Tuning a minibinder against a Streptomyces SUKH-3 protein

The target is a SUKH-3 domain-containing protein from Streptomyces, with this sequence: MPLLQSPEAVDAWLTRAGWHPGRRCDDLAAAAVASTIEEFGLDGGGVLEVNEPALRFVREHIGLETRLGANPRHIVSFSPLLTYKGASEDIQELADALGKKVFPVAYDRDDGAMFLVDETGRFFYQHWSGEYFLGYDKHAAFVAYSGRPIPFADEHYTW

Its site consists largely of loops, with contributions from helices and strands, and mixes aromatic, proline and charged residues. The binder starts from this sequence: VDFEELFKRGVVRILPPSSNRMTIYLYDGSKIVLNEEEIEELKEYIRANRKAIREYRRARRRR

Computed backbone of the complex, before any changes:
């Protein structure tokens, strides 16, 4: 059973981190996005393009950090970072399979996993064990992340 | 844990977060819970067998 069971529970969880409706940090988001694009290229992934749903998410949440649960505990950082060497190639492979641009928007520090948003607003989970689909918006995504079984992303592949 | 058999049976879902315990759901409705040692073994298995795992998933999806 997921620890976050509703959109309202997700909002409460984000609020504990300092989030509020209408939060927007344009300058910090732009700097973080630029840094991530540079990191992606240095990691060998080529050119990473941000998309509008991802950018809106980053503007709204950048700089926040909160934890899920008490045991096991997981820290979610709302920063568009690559969590491991070679992540850029995995992200590019996912984008190619989806036929859509994707961009990292947050990560689970303890799993070393990234939350990715595609250009249609879908949320994916890039994990060492594979790529997974979380949901069609942030509320569904964090409900699922909080303890709902998640399917592999290949249900959404174009091939 | 026999990971080859596991992937042949069909891994369909995981339960996040998974850093110190990992729950894997199989196509037949059963589940496997891995401890930290088994998670490390799974990481090695996936690293060594990534292509085969992807081929299993592609074959299943095309049906």

All structures and binding outcomes here come from computation, and none has been measured. Replacements are always in the 63-residue binder, and every residue numbered above 63 belongs to the target. Each variant is built on and compared with the current lead, the best design so far.

What follows from combining I14L, P16I, I46N and R50N? In the binder's first strand, Ile14 touches target Tyr132 and shares a backbone hydrogen bond with Ile150, while Pro16 meets Tyr145 and Ile150. In its second helix, Ile46 rests on target Trp128 and Ser129, and Arg50 forms a salt bridge with Asp90. The variant scores far below the starting design and cannot be placed reliably on the target. Losing a hydrophobic contact and a charge pair together may be responsible.

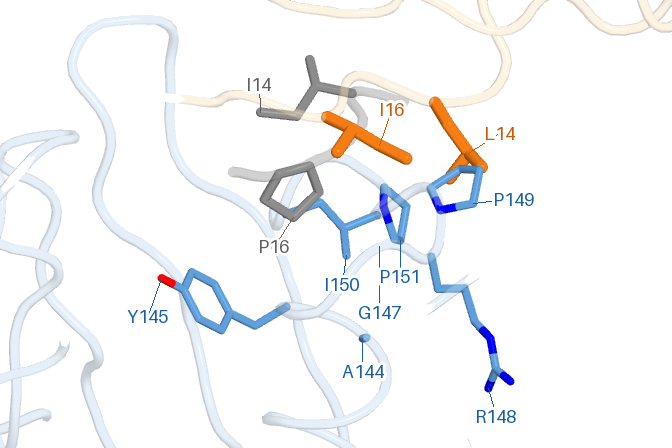
P16I and I14L are laid onto the earlier design's pose near target Tyr145 and Ile150, with old side chains gray, new ones orange and target residues blue. Each close-up shows one of several predicted models, with close polar atoms joined by dashes; the text goes by what most predictions agree on, which may be fewer bonds.

How does the pair K43R and R50K fare? Both sit in the second helix, where Lys43 lies against target Trp128 and Arg50 pairs with Asp90. This variant comes out ahead in the prediction and becomes the current lead. Arg43 and Lys50 keep the same charges and partners, so the contacts do not explain the gain.

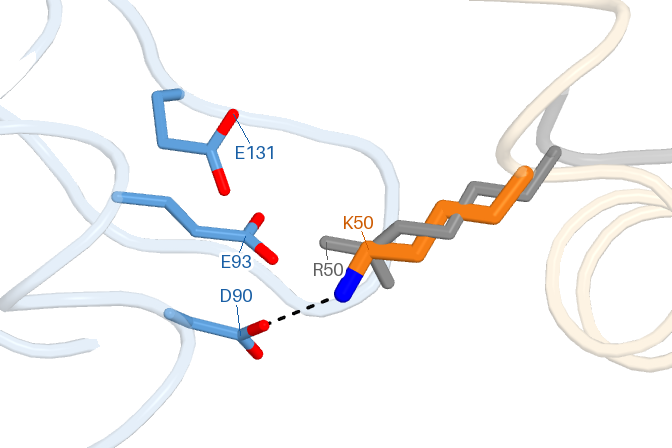
R50K is shown with target Asp90, Glu93 and Glu131.

What do R13T and L15D do in the first strand? Arg13 lies along target Pro149, Ile150 and Pro151, hydrogen bonding to the Pro149 backbone, and Leu15 covers Gly147, Arg148 and Pro149. The calculation favors the variant, and both replacements are carried forward. Thr13 touches Pro149 and Phe152 and hydrogen bonds to the Ile150 backbone, while Asp15 forms a salt bridge with Arg148. The binder shifts: Ile14 leaves Tyr132 and Ile150 for Phe152, Pro16 reaches His127, and Lys50 adds a bridge to Glu93. The short polar side chains may let the strand settle better along this loop.

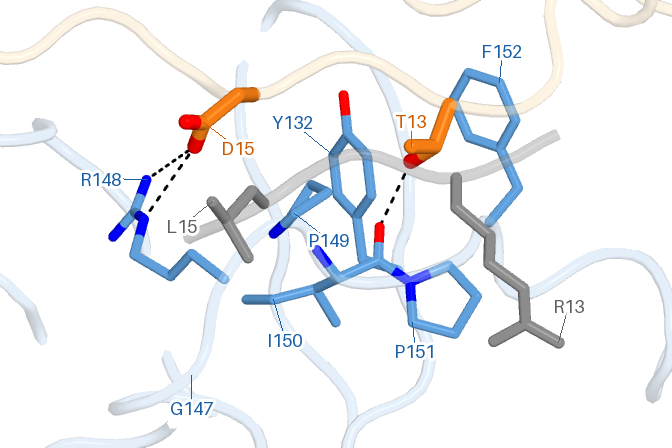
R13T and L15D appear beside the target stretch from Gly147 to Phe152.

What happens with L42Q and I46E? Leu42 and Ile46 face the target's Trp128 and Ser129 patch from the second helix. The variant is far inferior by the score, and no dependable pose emerges. An amide and a carboxylate are probably poor substitutes for hydrocarbon beside a tryptophan ring, since polar groups are costly to remove from water.

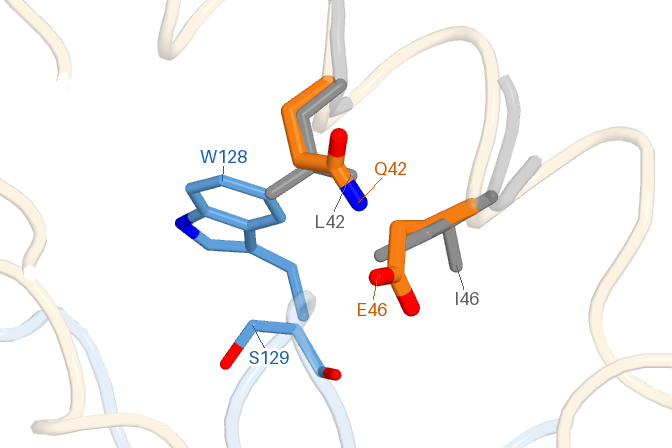
I46E and L42Q are drawn with target Trp128 and Ser129.

How do Y25M and I39F compare with the current lead? Tyr25, in the second strand, rests on target Pro149, and Ile39, in the second helix, on Trp128. The variant is expected to be a much weaker binder, and its placement is uncertain. Pro149 may prefer an aromatic partner, or phenylalanine may crowd Trp128, but the paired replacements cannot separate these explanations.

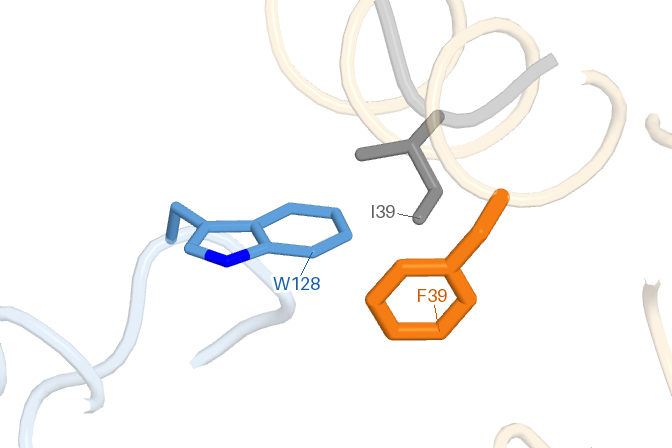
I39F is shown next to target Trp128.

What is the effect of I14M with L42Y? Ile14 now contacts target Ser129 and Phe152, and Leu42 contacts Trp128. The calculation strongly disfavors the pair. Met14 reaches Tyr132 and Phe152 and Tyr42 stays on Trp128, but binder Met22 loses that tryptophan and Asp15 loses its salt bridge. Longer or bulkier side chains may displace their neighbors even while making contacts of their own.

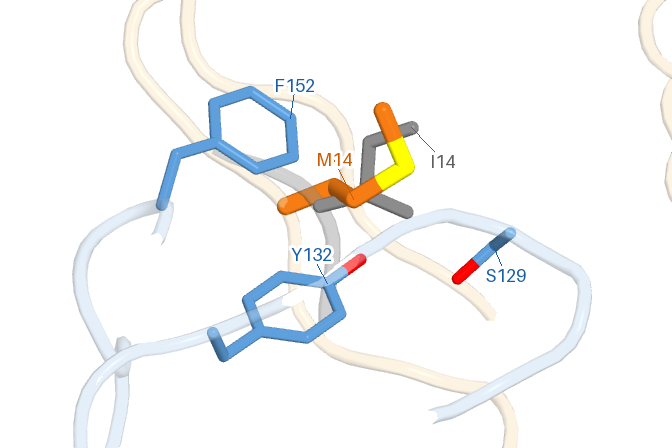
I14M appears among target Ser129, Tyr132 and Phe152.

Where do D15I and R58I leave the design? Asp15 pairs with target Arg148 and touches Pro149, while Arg58, late in the second helix, lies on Trp159 and hydrogen bonds to its backbone. The variant falls far behind in the prediction. The isoleucines still touch Arg148 and Trp159 but cannot make those polar interactions, and binder Arg57 loses its bridge to Asp154. Together these losses probably outweigh a new hydrogen bond from Arg61 to the Asp154 backbone.

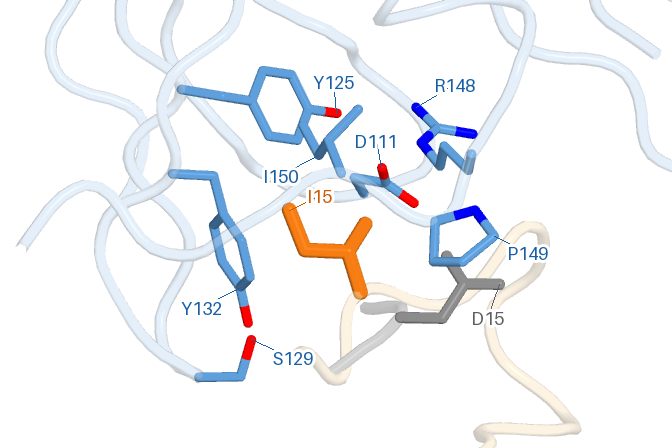
D15I is drawn with nearby target residues, including Arg148 and Pro149.

What comes of V12K, P16S, R43K and R54K together? Val12 only grazes target Phe152, while Pro16 sits against His127, Arg43 against Trp128 and Arg54 against Trp159. The variant scores about level with the current lead, which stays. Lys43 keeps Trp128, and the other new side chains make only glancing contacts. Binder Pro17 gains a backbone hydrogen bond to His74, perhaps offsetting the loss of the Asp15 salt bridge.

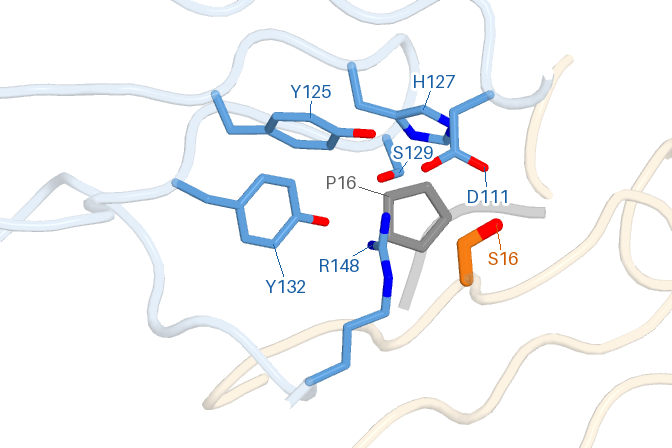
P16S is shown near target Asp111, His127 and Arg148.

How does the design respond to V11E and M22F? Val11, in a loop, touches target Phe152, and Met22, in the second strand, touches Trp128. The result scores far below the current lead. Both new residues keep those partners, but the binder moves: despite new contacts with Tyr125, Ser129 and Tyr132, Thr13 leaves Pro149, Ile14 leaves Phe152 and Asp15 loses its bridge. A charge beside Phe152 or a rigid ring beside Trp128 could be pushing the first strand out of place.

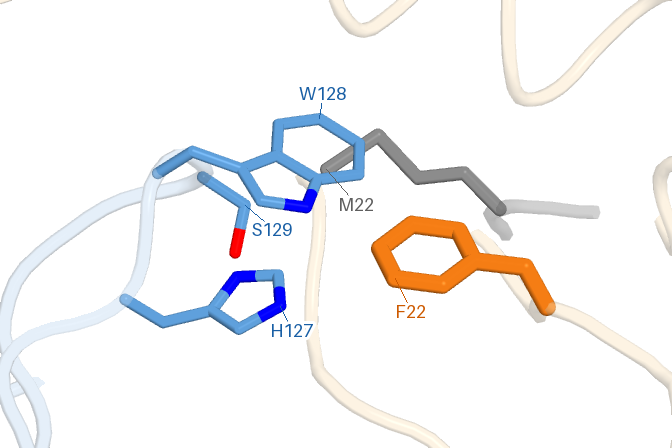
M22F appears with target His127, Trp128 and Ser129.

What about T13R, P16N, K31R and R43E? Thr13 bonds to the target's Ile150 backbone and touches Pro149 and Phe152, Pro16 meets His127, and Arg43 meets Trp128. Lys31, in the third strand, has no lasting target partner. The variant is heavily disfavored by the calculation. Arg13 retains only Pro149, Asn16 brushes His74 and Asp111, Arg31 remains unengaged and Glu43 still touches Trp128. Losing the threonine's hydrogen bond plausibly contributes, as may the lost links from Lys50 to Glu93 and from Arg58 to the Trp159 backbone.

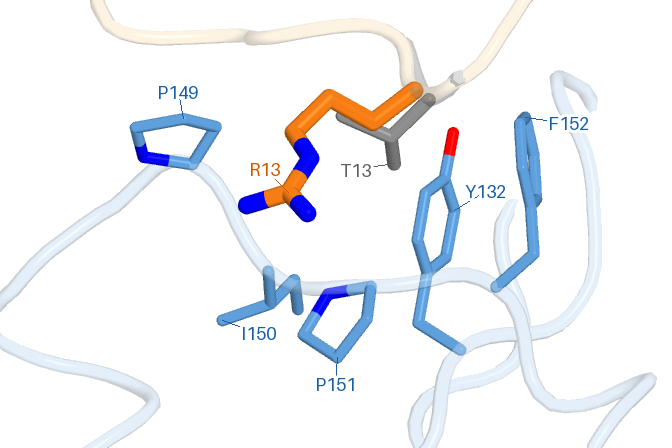
T13R is drawn beside target Pro149, Ile150 and Phe152.

What results from M22T and R57S? Met22 lies on target Trp128, while Arg57, in the second helix, leans on Phe152 and pairs with Asp154. The variant is inferior by the score. Thr22 makes no consistent contact, and Ser57 offers Asp154 a hydrogen bond in place of a salt bridge. Binder Arg54 gains a bridge to Glu93, but Asp15 loses its own. Both new side chains seem too short to reach the aromatic rings.

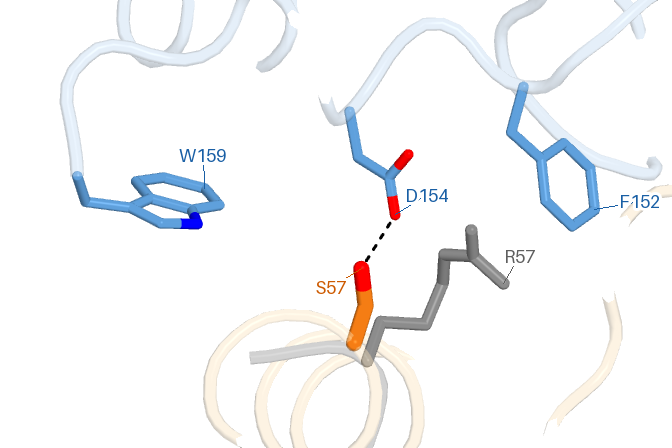
R57S is shown with target Phe152, Asp154 and Trp159.

Which way does the prediction go for R43K and R58K? Arg43 touches target Trp128, and Arg58 touches Trp159 and bonds to its backbone. The two designs come out about even, so the current lead is kept. Each lysine stays on its tryptophan, although the backbone hydrogen bond disappears. This suggests that the bond is dispensable and that either long, positive side chain serves at these positions.

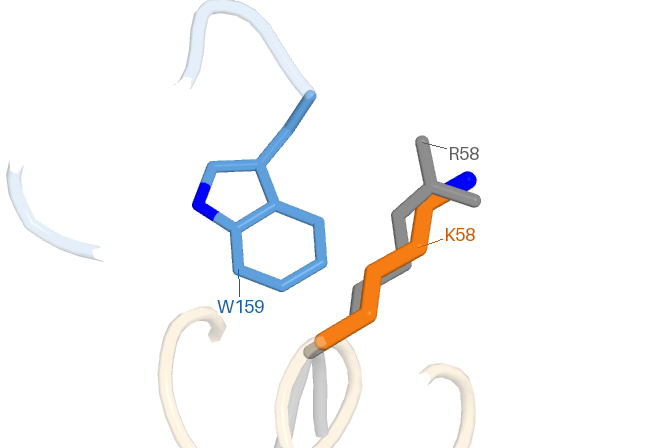
R58K appears next to target Trp159.

What do Y25E and R43G bring? Tyr25 covers target Pro149, and Arg43 lies against Trp128. A much weaker binder is predicted. Glu25 and Gly43 hardly reach those partners, so lost packing is a likely cause. Glycine also tends to loosen helices, which could add to the cost.

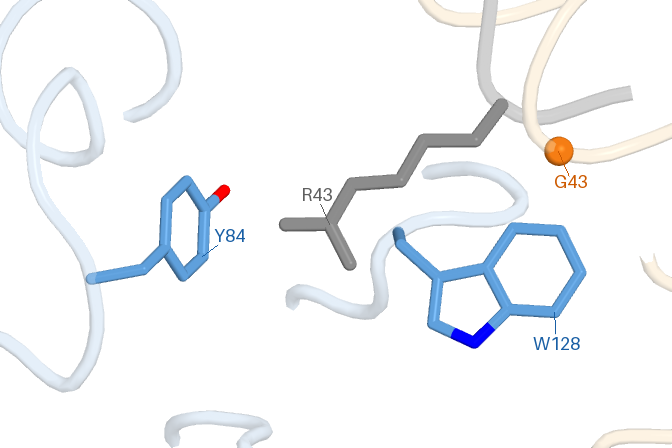
R43G is drawn with target Tyr84 and Trp128.

How do V11M and R57W perform? Val11 and Arg57 both contact target Phe152, and Arg57 also pairs with Asp154. The variant comes out far behind in the prediction. Met11 only skims Phe152, while Trp57 touches both residues but has no charge to offer. Binder Arg60 and Arg54 form new bridges to Asp154 and Glu93, yet Leu42 leaves Trp128. The added charge pairs apparently cannot make up for the disturbed packing.

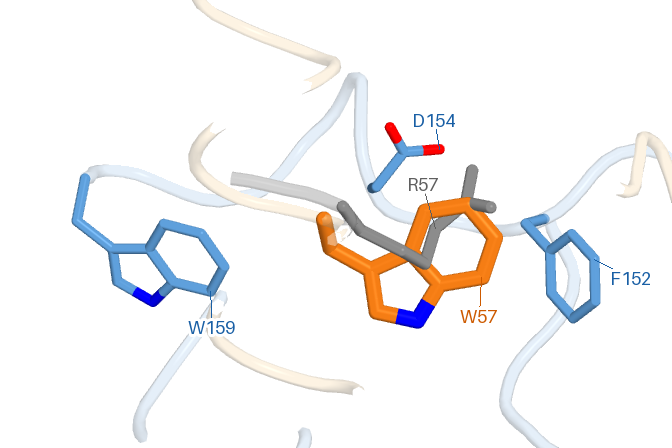
R57W is shown among target Phe152, Asp154 and Trp159.

What happens when V12K, P17I, M22I and R58K are combined? Val12 grazes target Phe152, and Pro17, in the first strand, lightly brushes Asp110, Asp111 and His127. Met22 contacts Trp128, and Arg58 holds Trp159. The variant is superior by the score and becomes the current lead. Ile17 rests on Pro72, its backbone hydrogen bonding to His74, and Asp15 adds packing against Arg148. Ile22 and Lys58 keep their tryptophans, and Lys12 remains peripheral. The new foothold at position 17 is a plausible source of the gain, though no variant isolates it.

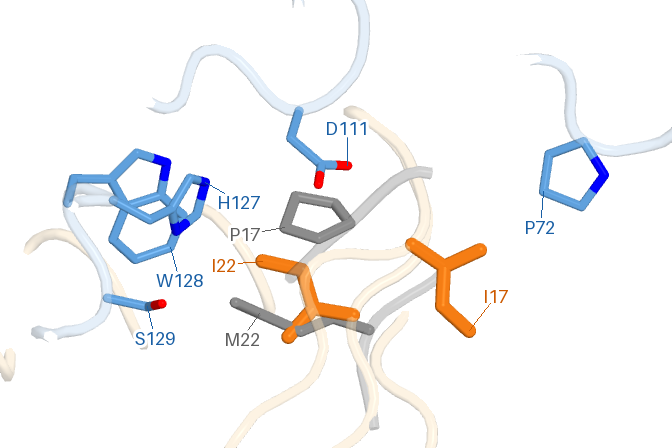
P17I and M22I appear with target Pro72, His127 and Trp128.

What is the outcome of T13V with K50H? Thr13 hydrogen bonds to the target's Ile150 backbone, and Lys50 bridges Asp90 and Glu93. The calculation strongly disfavors the variant and finds no trustworthy pose. Valine has threonine's shape without its hydroxyl, and histidine is shorter than lysine and mostly neutral, so either could remove a polar anchor.

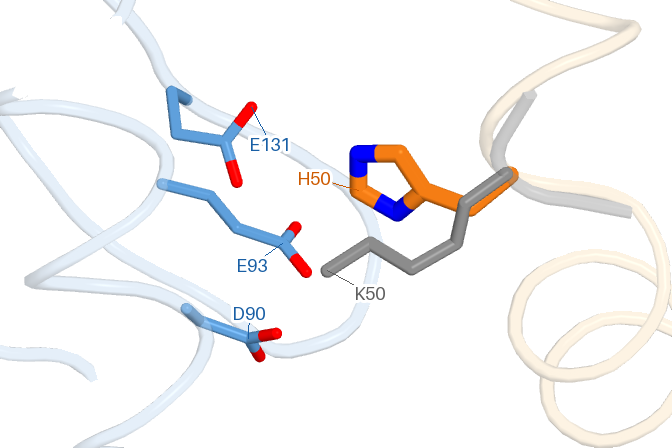
K50H is laid onto the earlier design's pose near target Asp90, Glu93 and Glu131.

How does T13I fare alongside I14A? Besides its hydrogen bond, Thr13 touches target Pro149 and Phe152, while Ile14 touches Ser129 and Phe152. The variant scores far below the current lead, with no well-defined position on the target. Removing a hydroxyl and shrinking the neighboring hydrophobic side chain probably undermines the first strand's fit.

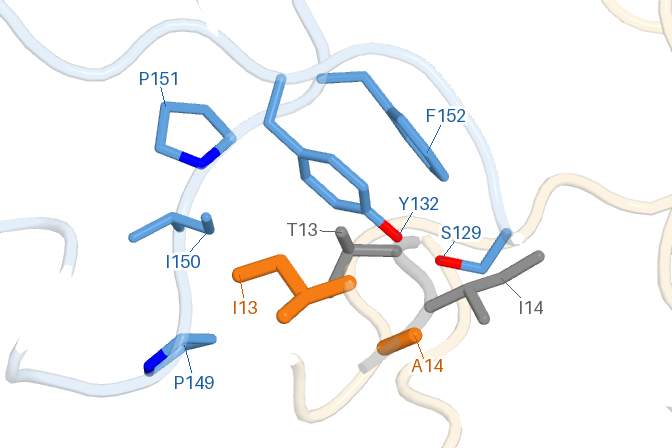
T13I and I14A are drawn with target Ser129, Pro149, Ile150 and Phe152.

The best design overall carries V12K, R13T, L15D, P17I, M22I, K43R, R50K and R58K. It scores far above the start, and its interface is predicted with confidence. Its sequence is: VDFEELFKRGVKTIDPISSNRITIYLYDGSKIVLNEEEIEELREYIRANKKAIREYRKARRRR

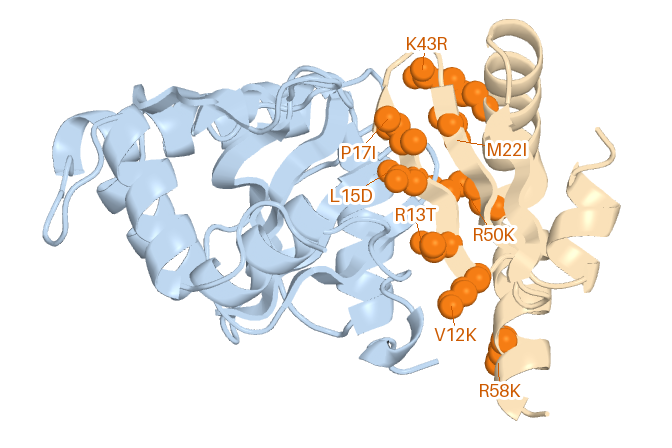
The final complex shows the target in pale blue and the binder in pale orange, with side chains that differ from the start as orange spheres.

The predictions favor a binder whose first strand follows the target loop from Arg148 to Phe152. That means threonine at position 13 for the Ile150 backbone, isoleucine at 14 for Phe152 and aspartate at 15 near Arg148, although one variant loses that salt bridge without net cost. Binder Val11 and Tyr25 flank the same loop, and Ile17 extends the interface to target Pro72 and His74. Around target Trp128 and Ser129, the favored side chains are aliphatic at 22, 39, 42 and 46, with arginine or lysine at 43. Further along the helix, Lys50 suits target Asp90 and Glu93, Arg57 suits Phe152 and Asp154, and arginine or lysine at 58 suits Trp159.

Binder positions 12, 16 and 54 appear to allow some variation. The predictions disfavor variants that put polar or aromatic residues into the aliphatic cluster, shorten side chains resting on the target's rings, or remove the hydroxyl at 13 or the positive charges at 50 and 57. Because every variant combines replacements, these preferences are inferred from groups of changes and are less certain for any single position.